The target is a DUF5063 domain-containing protein from Bacteroidota.

Target sequence: MTIQLIYAINQVIKFGLEPNLTINKNERDLLLERSLINIYSLYFDINYEYDDADYKEYNEYKYADIRKNVEHNFPDFGFYTNALDILNLENKDNFGLGDATDDLTDIILDLLQIKWRIENNSPNDGLWYFQLIFHGHTQQHIIDLLNYLKQRK

Starting minibinder sequence: LAEYLKRVKELNKDVREAKRELDASGTDESRRAWQAAQAAYERVKEEYIVERRKFLAELANRPPRN

Predicted complex (target, then binder):
Amino acid sequence: MTIQLIYAINQVIKFGLEPNLTINKNERDLLLERSLINIYSLYFDINYEYDDADYKEYNEYKYADIRKNVEHNFPDFGFYTNALDILNLENKDNFGLGDATDDLTDIILDLLQIKWRIENNSPNDGLWYFQLIFHGHTQQHIIDLLNYLKQRK
Amino acid sequence: LAEYLKRVKELNKDVREAKRELDASGTDESRRAWQAAQAAYERVKEEYIVERRKFLAELANRPPRN
């Protein structure tokens, strides 16, 4: 589980960690799309044991340049309209402005904390954080970014 | 943000302790205590997510390191 998760995380976070990835646009987008789907799938396989270990705290400022690197690797990413509250059929004008660069940046920052916890604390700490953060934050960004990638094709 | 996540972990521990007490005693009191612990845990998780969104939005506006 954690080996597969770390591999999938590494395929995504490189777009925020490396300022000058040399990859053509179509390969870049295909790799990103496949890697996001892999992470999404792995969420459903989460299995961890709770422990009371006194784990080290994550430094939220550890990675300062993620957005800048995403912008550099995806200079063509932009904004899109996003339907809000989609289960409410009576509200036909509920739209917001989405930002693909923010989607990817937020995804990468979530994944970096998962990876850090696996590597510096334990697999249980990382999987606990993955369970905590995915449903409430990461998942919707992945869905939105995948839709954006689809619509651009 | 660390403060919220520490609180989430503390409440998770409270939930597990309450579950152990429920499994041991089976009383209505222990069941209500476990349910209350679960509700508090879920509430703080939601608060963490809200605060993380705020933090990530602020971080995205941070000037690039030169």
């Amino acid at each position: 589980m954690t080996i597969q998760l770390i591999y999938a995380i590494n395929q995504v976070i490189k777009f925020g960690l490396e300022p000058n990835l040399t990859i053509n646009k179509n390969e870049r987008d295909l790799l990103l799309e496949r890697s996001l789907i892999n992470i999404y799938s792995l969420y459903f396989d989460i299995n961890y044991e709770y422990d009371d270990a006194d784990y080290k705290e994550y430094n939220e400022y550890k990675y300062a340049d993620i957005r800048k690197n995403v912008e550099h690797n995806f200079p063509d990413f932009g904004f899109y309209t996003n339907a809000l509250d989609i289960l409410n059929l009576e509200n036909k004008d509920n739209f917001g402005l989405g930002d693909a660069t923010d989607d990817l940046t937020d995804i990468i920052l979530d994944l970096l904390q998962i990876k850090w916890r696996i590597e510096n604390n334990s697999p249980n700490d990382g999987l606990w954080y993955f369970q905590l953060i995915f449903h409430g934050h990461t998942q919707q960004h992945i869905i939105d970014l995948l839709n954006y990638l689809k619509q651009r094709k | 943000l660390a403060e919220y996540l520490k609180r989430v972990k503390e409440l998770n521990k409270d939930v597990r302790e309450a579950k152990r007490e429920l499994d041991a005693s089976g009383t209505d009191e222990s069941r209500r205590a476990w349910q209350a612990a679960q509700a508090a845990y879920e509430r703080v998780k939601e608060e963490y997510i809200v605060e993380r969104r705020k933090f990530l939005a602020e971080l995205a506006n941070r000037p690039p390191r030169n």

All structures and binding effects described here are computed, not measured in a laboratory.

Trial 1 makes the substitutions L5->Q + R65->V in the starting binder, our first parent, and predicted binding goes down. Binder Q5 still rests against target W128 and adds hydrogen bonds to target Q113 and R117, while position 65 has no stable contact before or after. These contacts do not explain the decline. The parent stays.

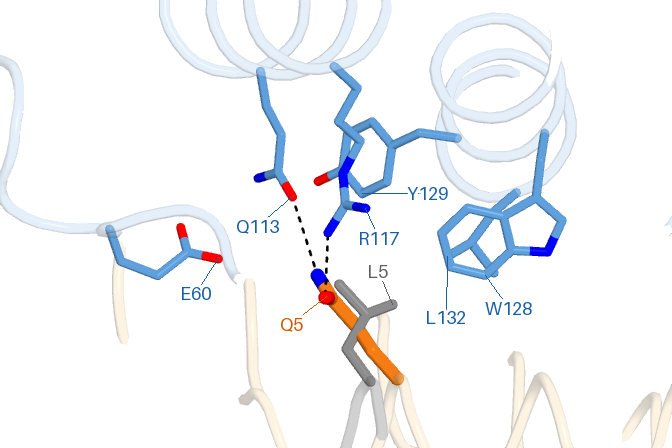
L5->Q near target Q113, R117 and W128, with the old side chain gray, the new one orange and target residues blue. Here and below, any dashes link polar atoms that lie close in one sampled model; some don't hold up in repeat predictions, and the text doesn't count them.

In trial 2, the predicted affinity with V8->I + R52->E trails the parent's. Binder I8 sits more fully against target W128 and L132. E52, however, loses the arginine's salt bridges to target E60 and D110 and its hydrogen bonds to target Y129 and the L109 backbone. It also puts a negative charge beside D110, a likely cost. Neither substitution is kept.

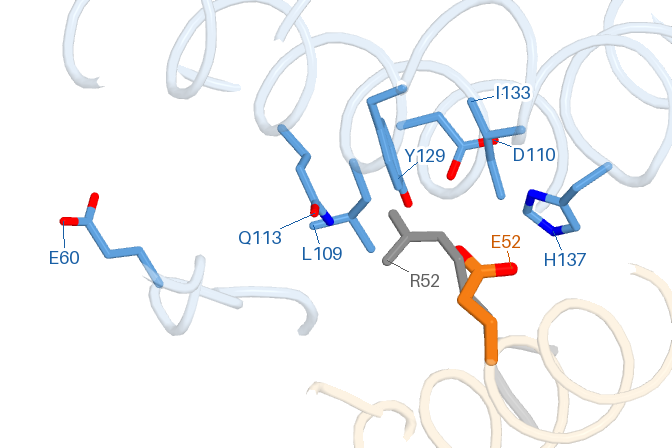
R52->E with target E60, L109, D110 and Y129.

Trial 3's variant, K13->S + A60->Y, is predicted to bind about as well as the parent. Binder S13 meets target Y50, and Y60 reaches target R67, T105 and L109. Meanwhile binder R52 loses its hydrogen bonds, which may offset the added packing. The parent is unchanged.

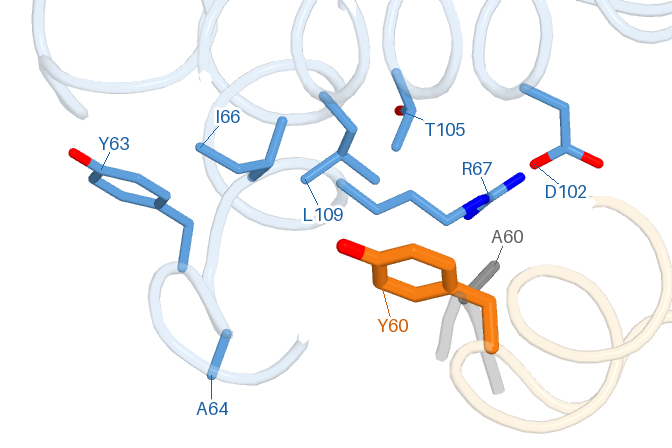
A60->Y with target R67, T105 and L109.

For trial 4, K45->N + R62->Y, the computed direction of binding is downward. Binder position 45 touches target L132 with either side chain, and loop position 62 finds no lasting partner with either. The cause is unclear, and the pair is dropped.

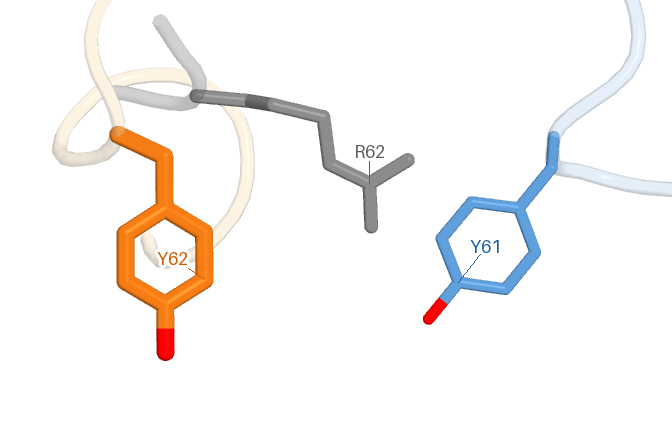
R62->Y with target Y61.

In trial 5, the modelled affinity with L56->G falls below the parent's. The leucine, on the binder's second helix, lies against target D106 and L109, whereas glycine only grazes target D102 and D106. Lost packing and glycine's tendency to destabilize helices could both contribute. L56 stays.

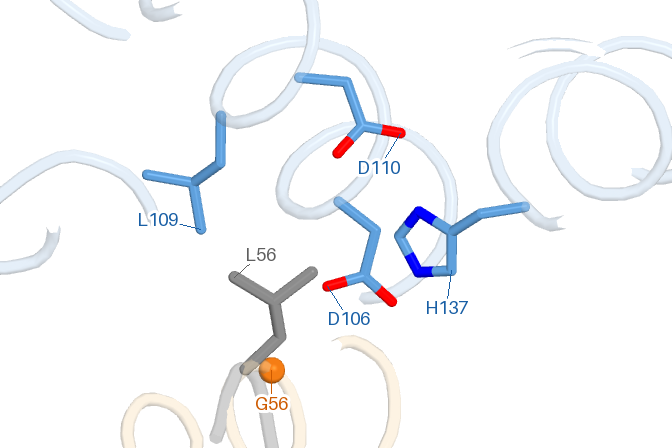
L56->G with target D106 and L109.

Trial 6's variant, A2->K + R62->M, looks neither stronger nor weaker than the parent in the prediction. Binder K2 forms a salt bridge with target E57, and M62 meets target Y61. Contacts near the chain ends may be too mobile to add much. Neither substitution is carried forward.

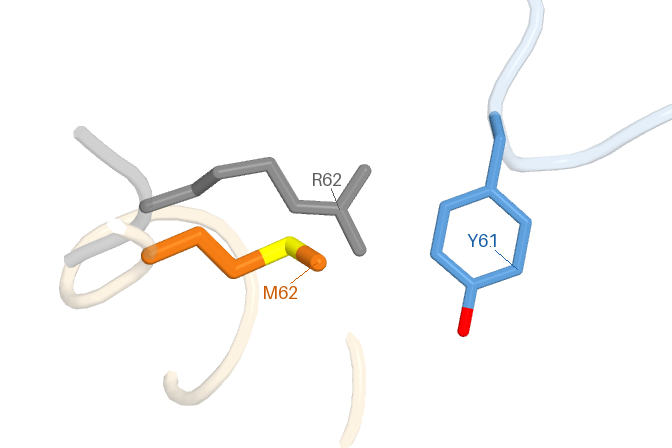
R62->M with target Y61.

Trial 7 makes R52->Y, and predicted binding goes up. The arginine's salt bridges to target E60 and D110 and its hydrogen bonds give way to a tyrosine hydrogen bond with D110. The ring keeps contact with target I133 and adds H137, while binder L59 now lies against target Y61 and Y63. This site seems to suit an aromatic ring with a polar tip better than a flexible charged chain. The variant becomes the parent.

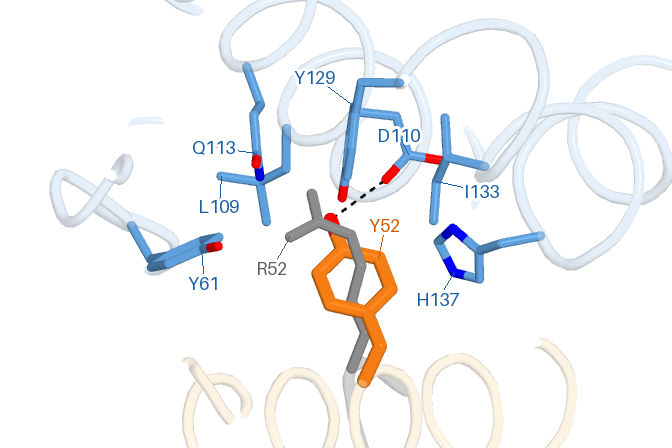
R52->Y with target D110, I133 and H137.

In trial 8, the expected affinity with N12->F + R62->I roughly equals the new parent's. Binder F12 extends its contact from target Y50 to target Y48 and W128, but I62 gives up the salt bridges that R62 makes in this parent with target D102 and D106. The effects may cancel, and the parent stays.

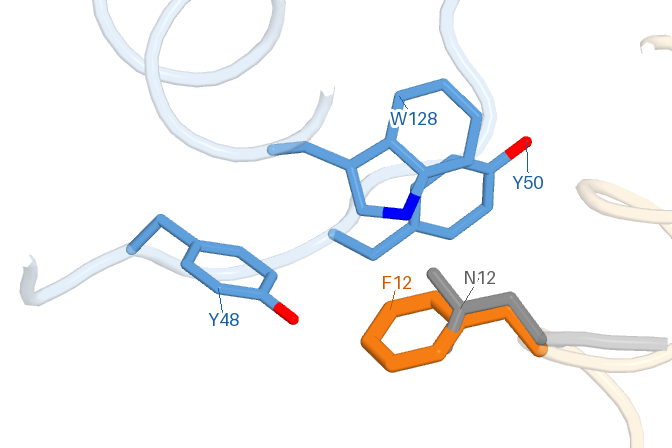
N12->F with target Y48, Y50 and W128.

Trial 9's variant, L5->K + I49->V, is predicted to bind much like the parent. Binder K5 keeps contact with target W128 and gains salt bridges to target E57 and E60 and a hydrogen bond to Q113, perhaps offset by the positive charge of target R117 nearby. Binder V49 covers target G136 as isoleucine does. Neither is adopted.

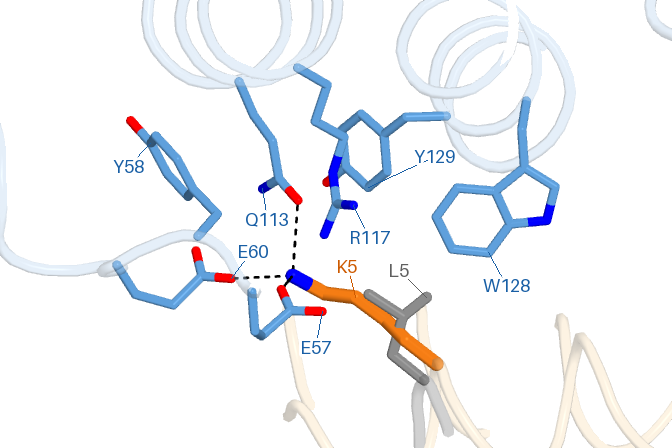
L5->K with target E57, E60, Q113, R117 and W128.

With Y48->E in trial 10, predicted binding drops steeply. In the parent, binder Y48 hydrogen-bonds to target Y129 and lies against both Y129 and L132. The variant cannot be placed reliably on the target, so its contacts are unknown, but a charged carboxylate is probably a poor replacement for a ring on this largely nonpolar patch. The tyrosine stays.

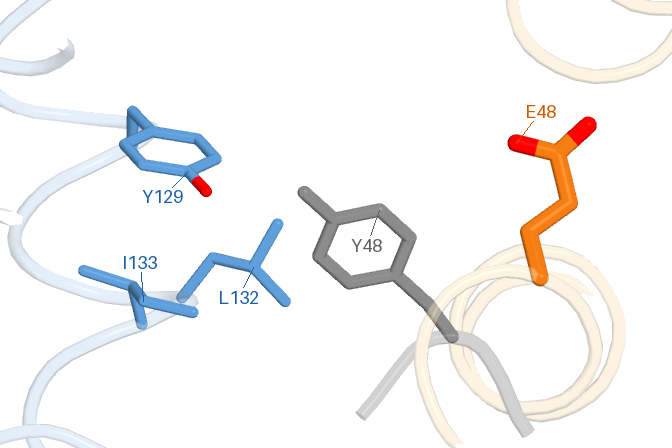
Y48->E overlaid on the parent's pose, with target Y129, L132 and I133.

In trial 11, the computed affinity with I49->K + L59->F falls far short of the parent's. Binder I49 normally covers target G136, and L59 meets target Y61 and Y63. No trustworthy model of the variant complex emerges. A partly buried charge at 49 or crowding at 59 could be responsible, and this pairing cannot separate them. Both are discarded.

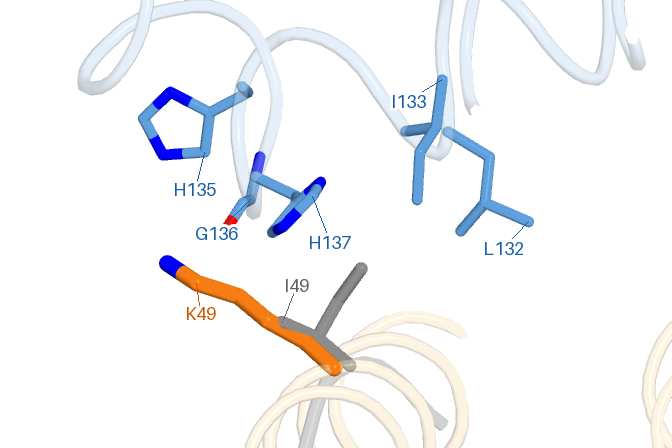
I49->K overlaid on the parent's pose, with target L132, G136 and H137.

Trial 12's variant, F55->R, is modelled as a weaker binder than the parent. The arginine still touches target Y61 and adds a salt bridge to target E60, but binder L59 and A60 lose contact with target Y63. Phenylalanine may seat this end of the helix better, and it is retained.

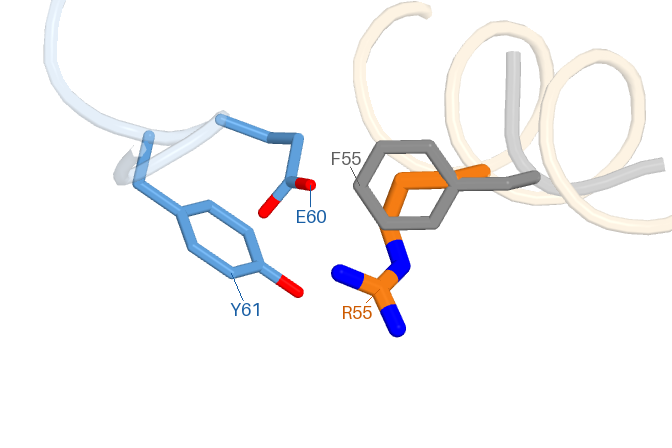
F55->R with target E60 and Y61.

Trial 13 makes L59->I, and predicted binding holds about level. Both isomers rest against target Y61 and Y63, suggesting that these rings accept either branching pattern in an aliphatic side chain of this size. The parent keeps leucine.

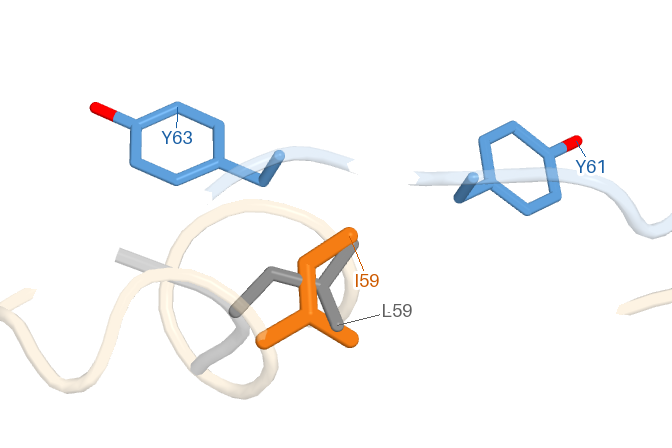
L59->I with target Y61 and Y63.

In trial 14, the predicted affinity with I49->V + F55->G lies far below the parent's. The parent's side chains contact target G136 and Y61 respectively, while the variant's position on the target is uncertain. Since V49 is tolerated in trial 9, suspicion falls on glycine, which removes the ring and may loosen the helix, although it is not tested alone. The pair is dropped.

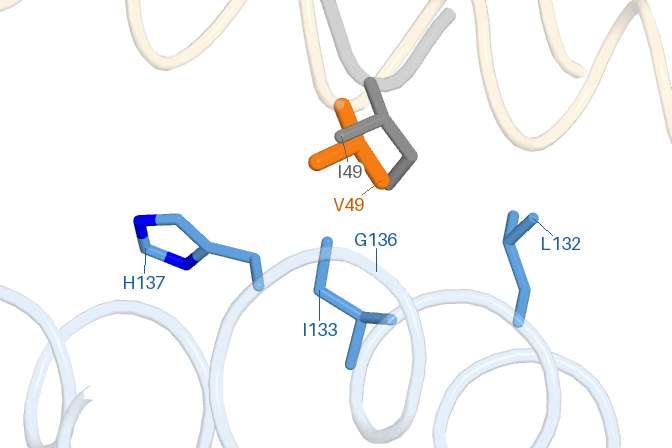
I49->V overlaid on the parent's pose, with target I133, G136 and H137.

Trial 15's variant, R16->F + K45->A, is predicted to be a better binder than the parent. Where binder R16 touches only target Y50, F16 spreads over target loop residues Y48, E49 and Y50, and binder N12 gains a hydrogen bond to target Y48. Binder A45 retains little of the lysine's contact with target L132. Aromatic packing on the loop is a plausible reason for the gain, but neither substitution is isolated. Both join Y52 in the new parent.

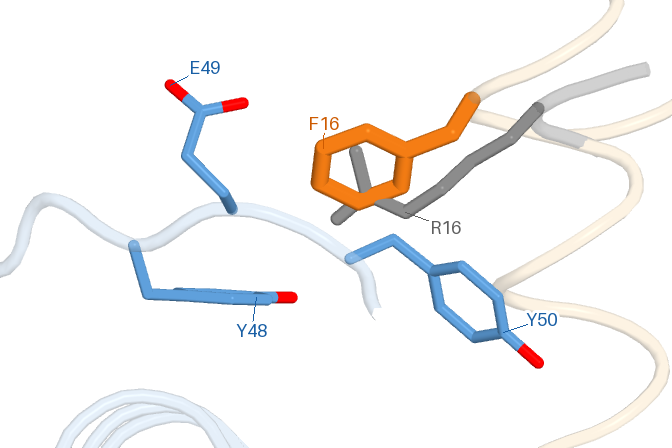
R16->F with target Y48, E49 and Y50.

For trial 16, A60->G + N66->Q, computed binding shows no clear shift. Binder G60 only brushes target Y63, which alanine contacts more fully, and position 66 has no lasting partner either way. New contacts from binder R62 to target Y63 and D102 may compensate. The parent stands.

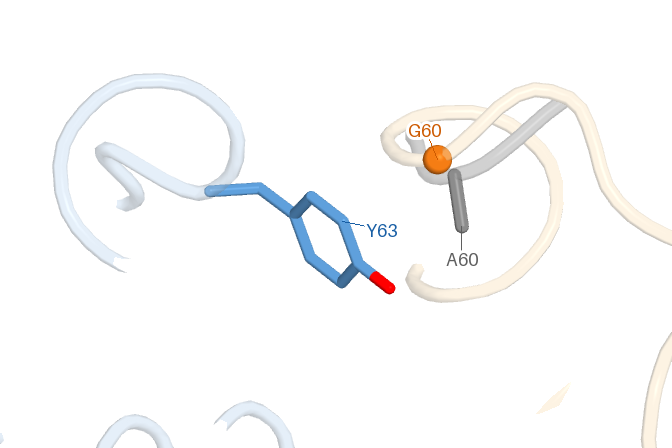
A60->G with target Y63.

In trial 17, the expected affinity with Y48->I trails the parent's. Binder I48 loses the hydrogen bond to target Y129 and the packing against Y129 and L132, and binder V8 also parts from L132. Together with trial 10, this suggests that the site needs tyrosine's reach, ring or hydroxyl, and that hydrophobicity alone is insufficient. The substitution is not kept.

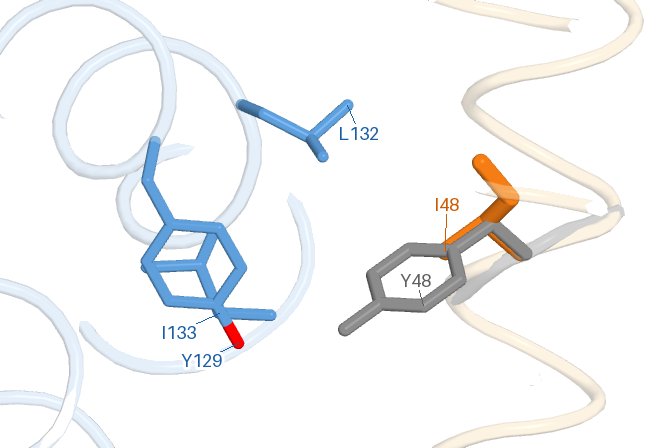
Y48->I with target Y129, L132 and I133.

The best design overall carries R16->F + K45->A + R52->Y and is predicted to bind far better than the start, with a confidently modelled interface.

Final sequence: LAEYLKRVKELNKDVFEAKRELDASGTDESRRAWQAAQAAYERVAEEYIVEYRKFLAELANRPPRN

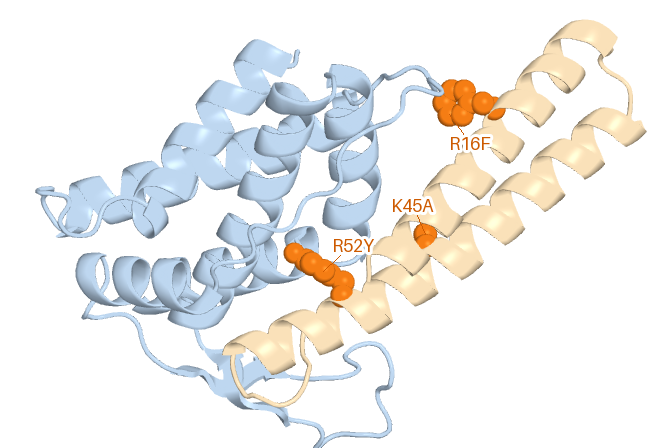
The whole final complex, with the target pale blue, the binder pale orange and the side chains of binder F16, A45 and Y52 as orange spheres.

The predictions favor a binder that meets this target with aromatic and aliphatic side chains along two helices. On the second helix, they favor tyrosine at 48 against target Y129 and L132, and tyrosine at 52 to hydrogen-bond with target D110 while covering I133 and H137. These are supported by isoleucine or valine at 49 over target G136, phenylalanine at 55 on target Y61, leucine rather than glycine at 56, and leucine or isoleucine at 59 against target Y61 and Y63. On the first helix, binder L5, V8 and K9 gather around target W128, and phenylalanine at 16, favored together with alanine at 45, covers the target loop from Y48 to Y50.

The predictions argue against glutamate or isoleucine at binder position 48 and arginine at 55. From paired substitutions, they also caution against glutamate at 52, glycine at 55, and lysine at 49 combined with phenylalanine at 59. Extra salt bridges do not reliably raise predicted affinity, so preserving the central packing comes first.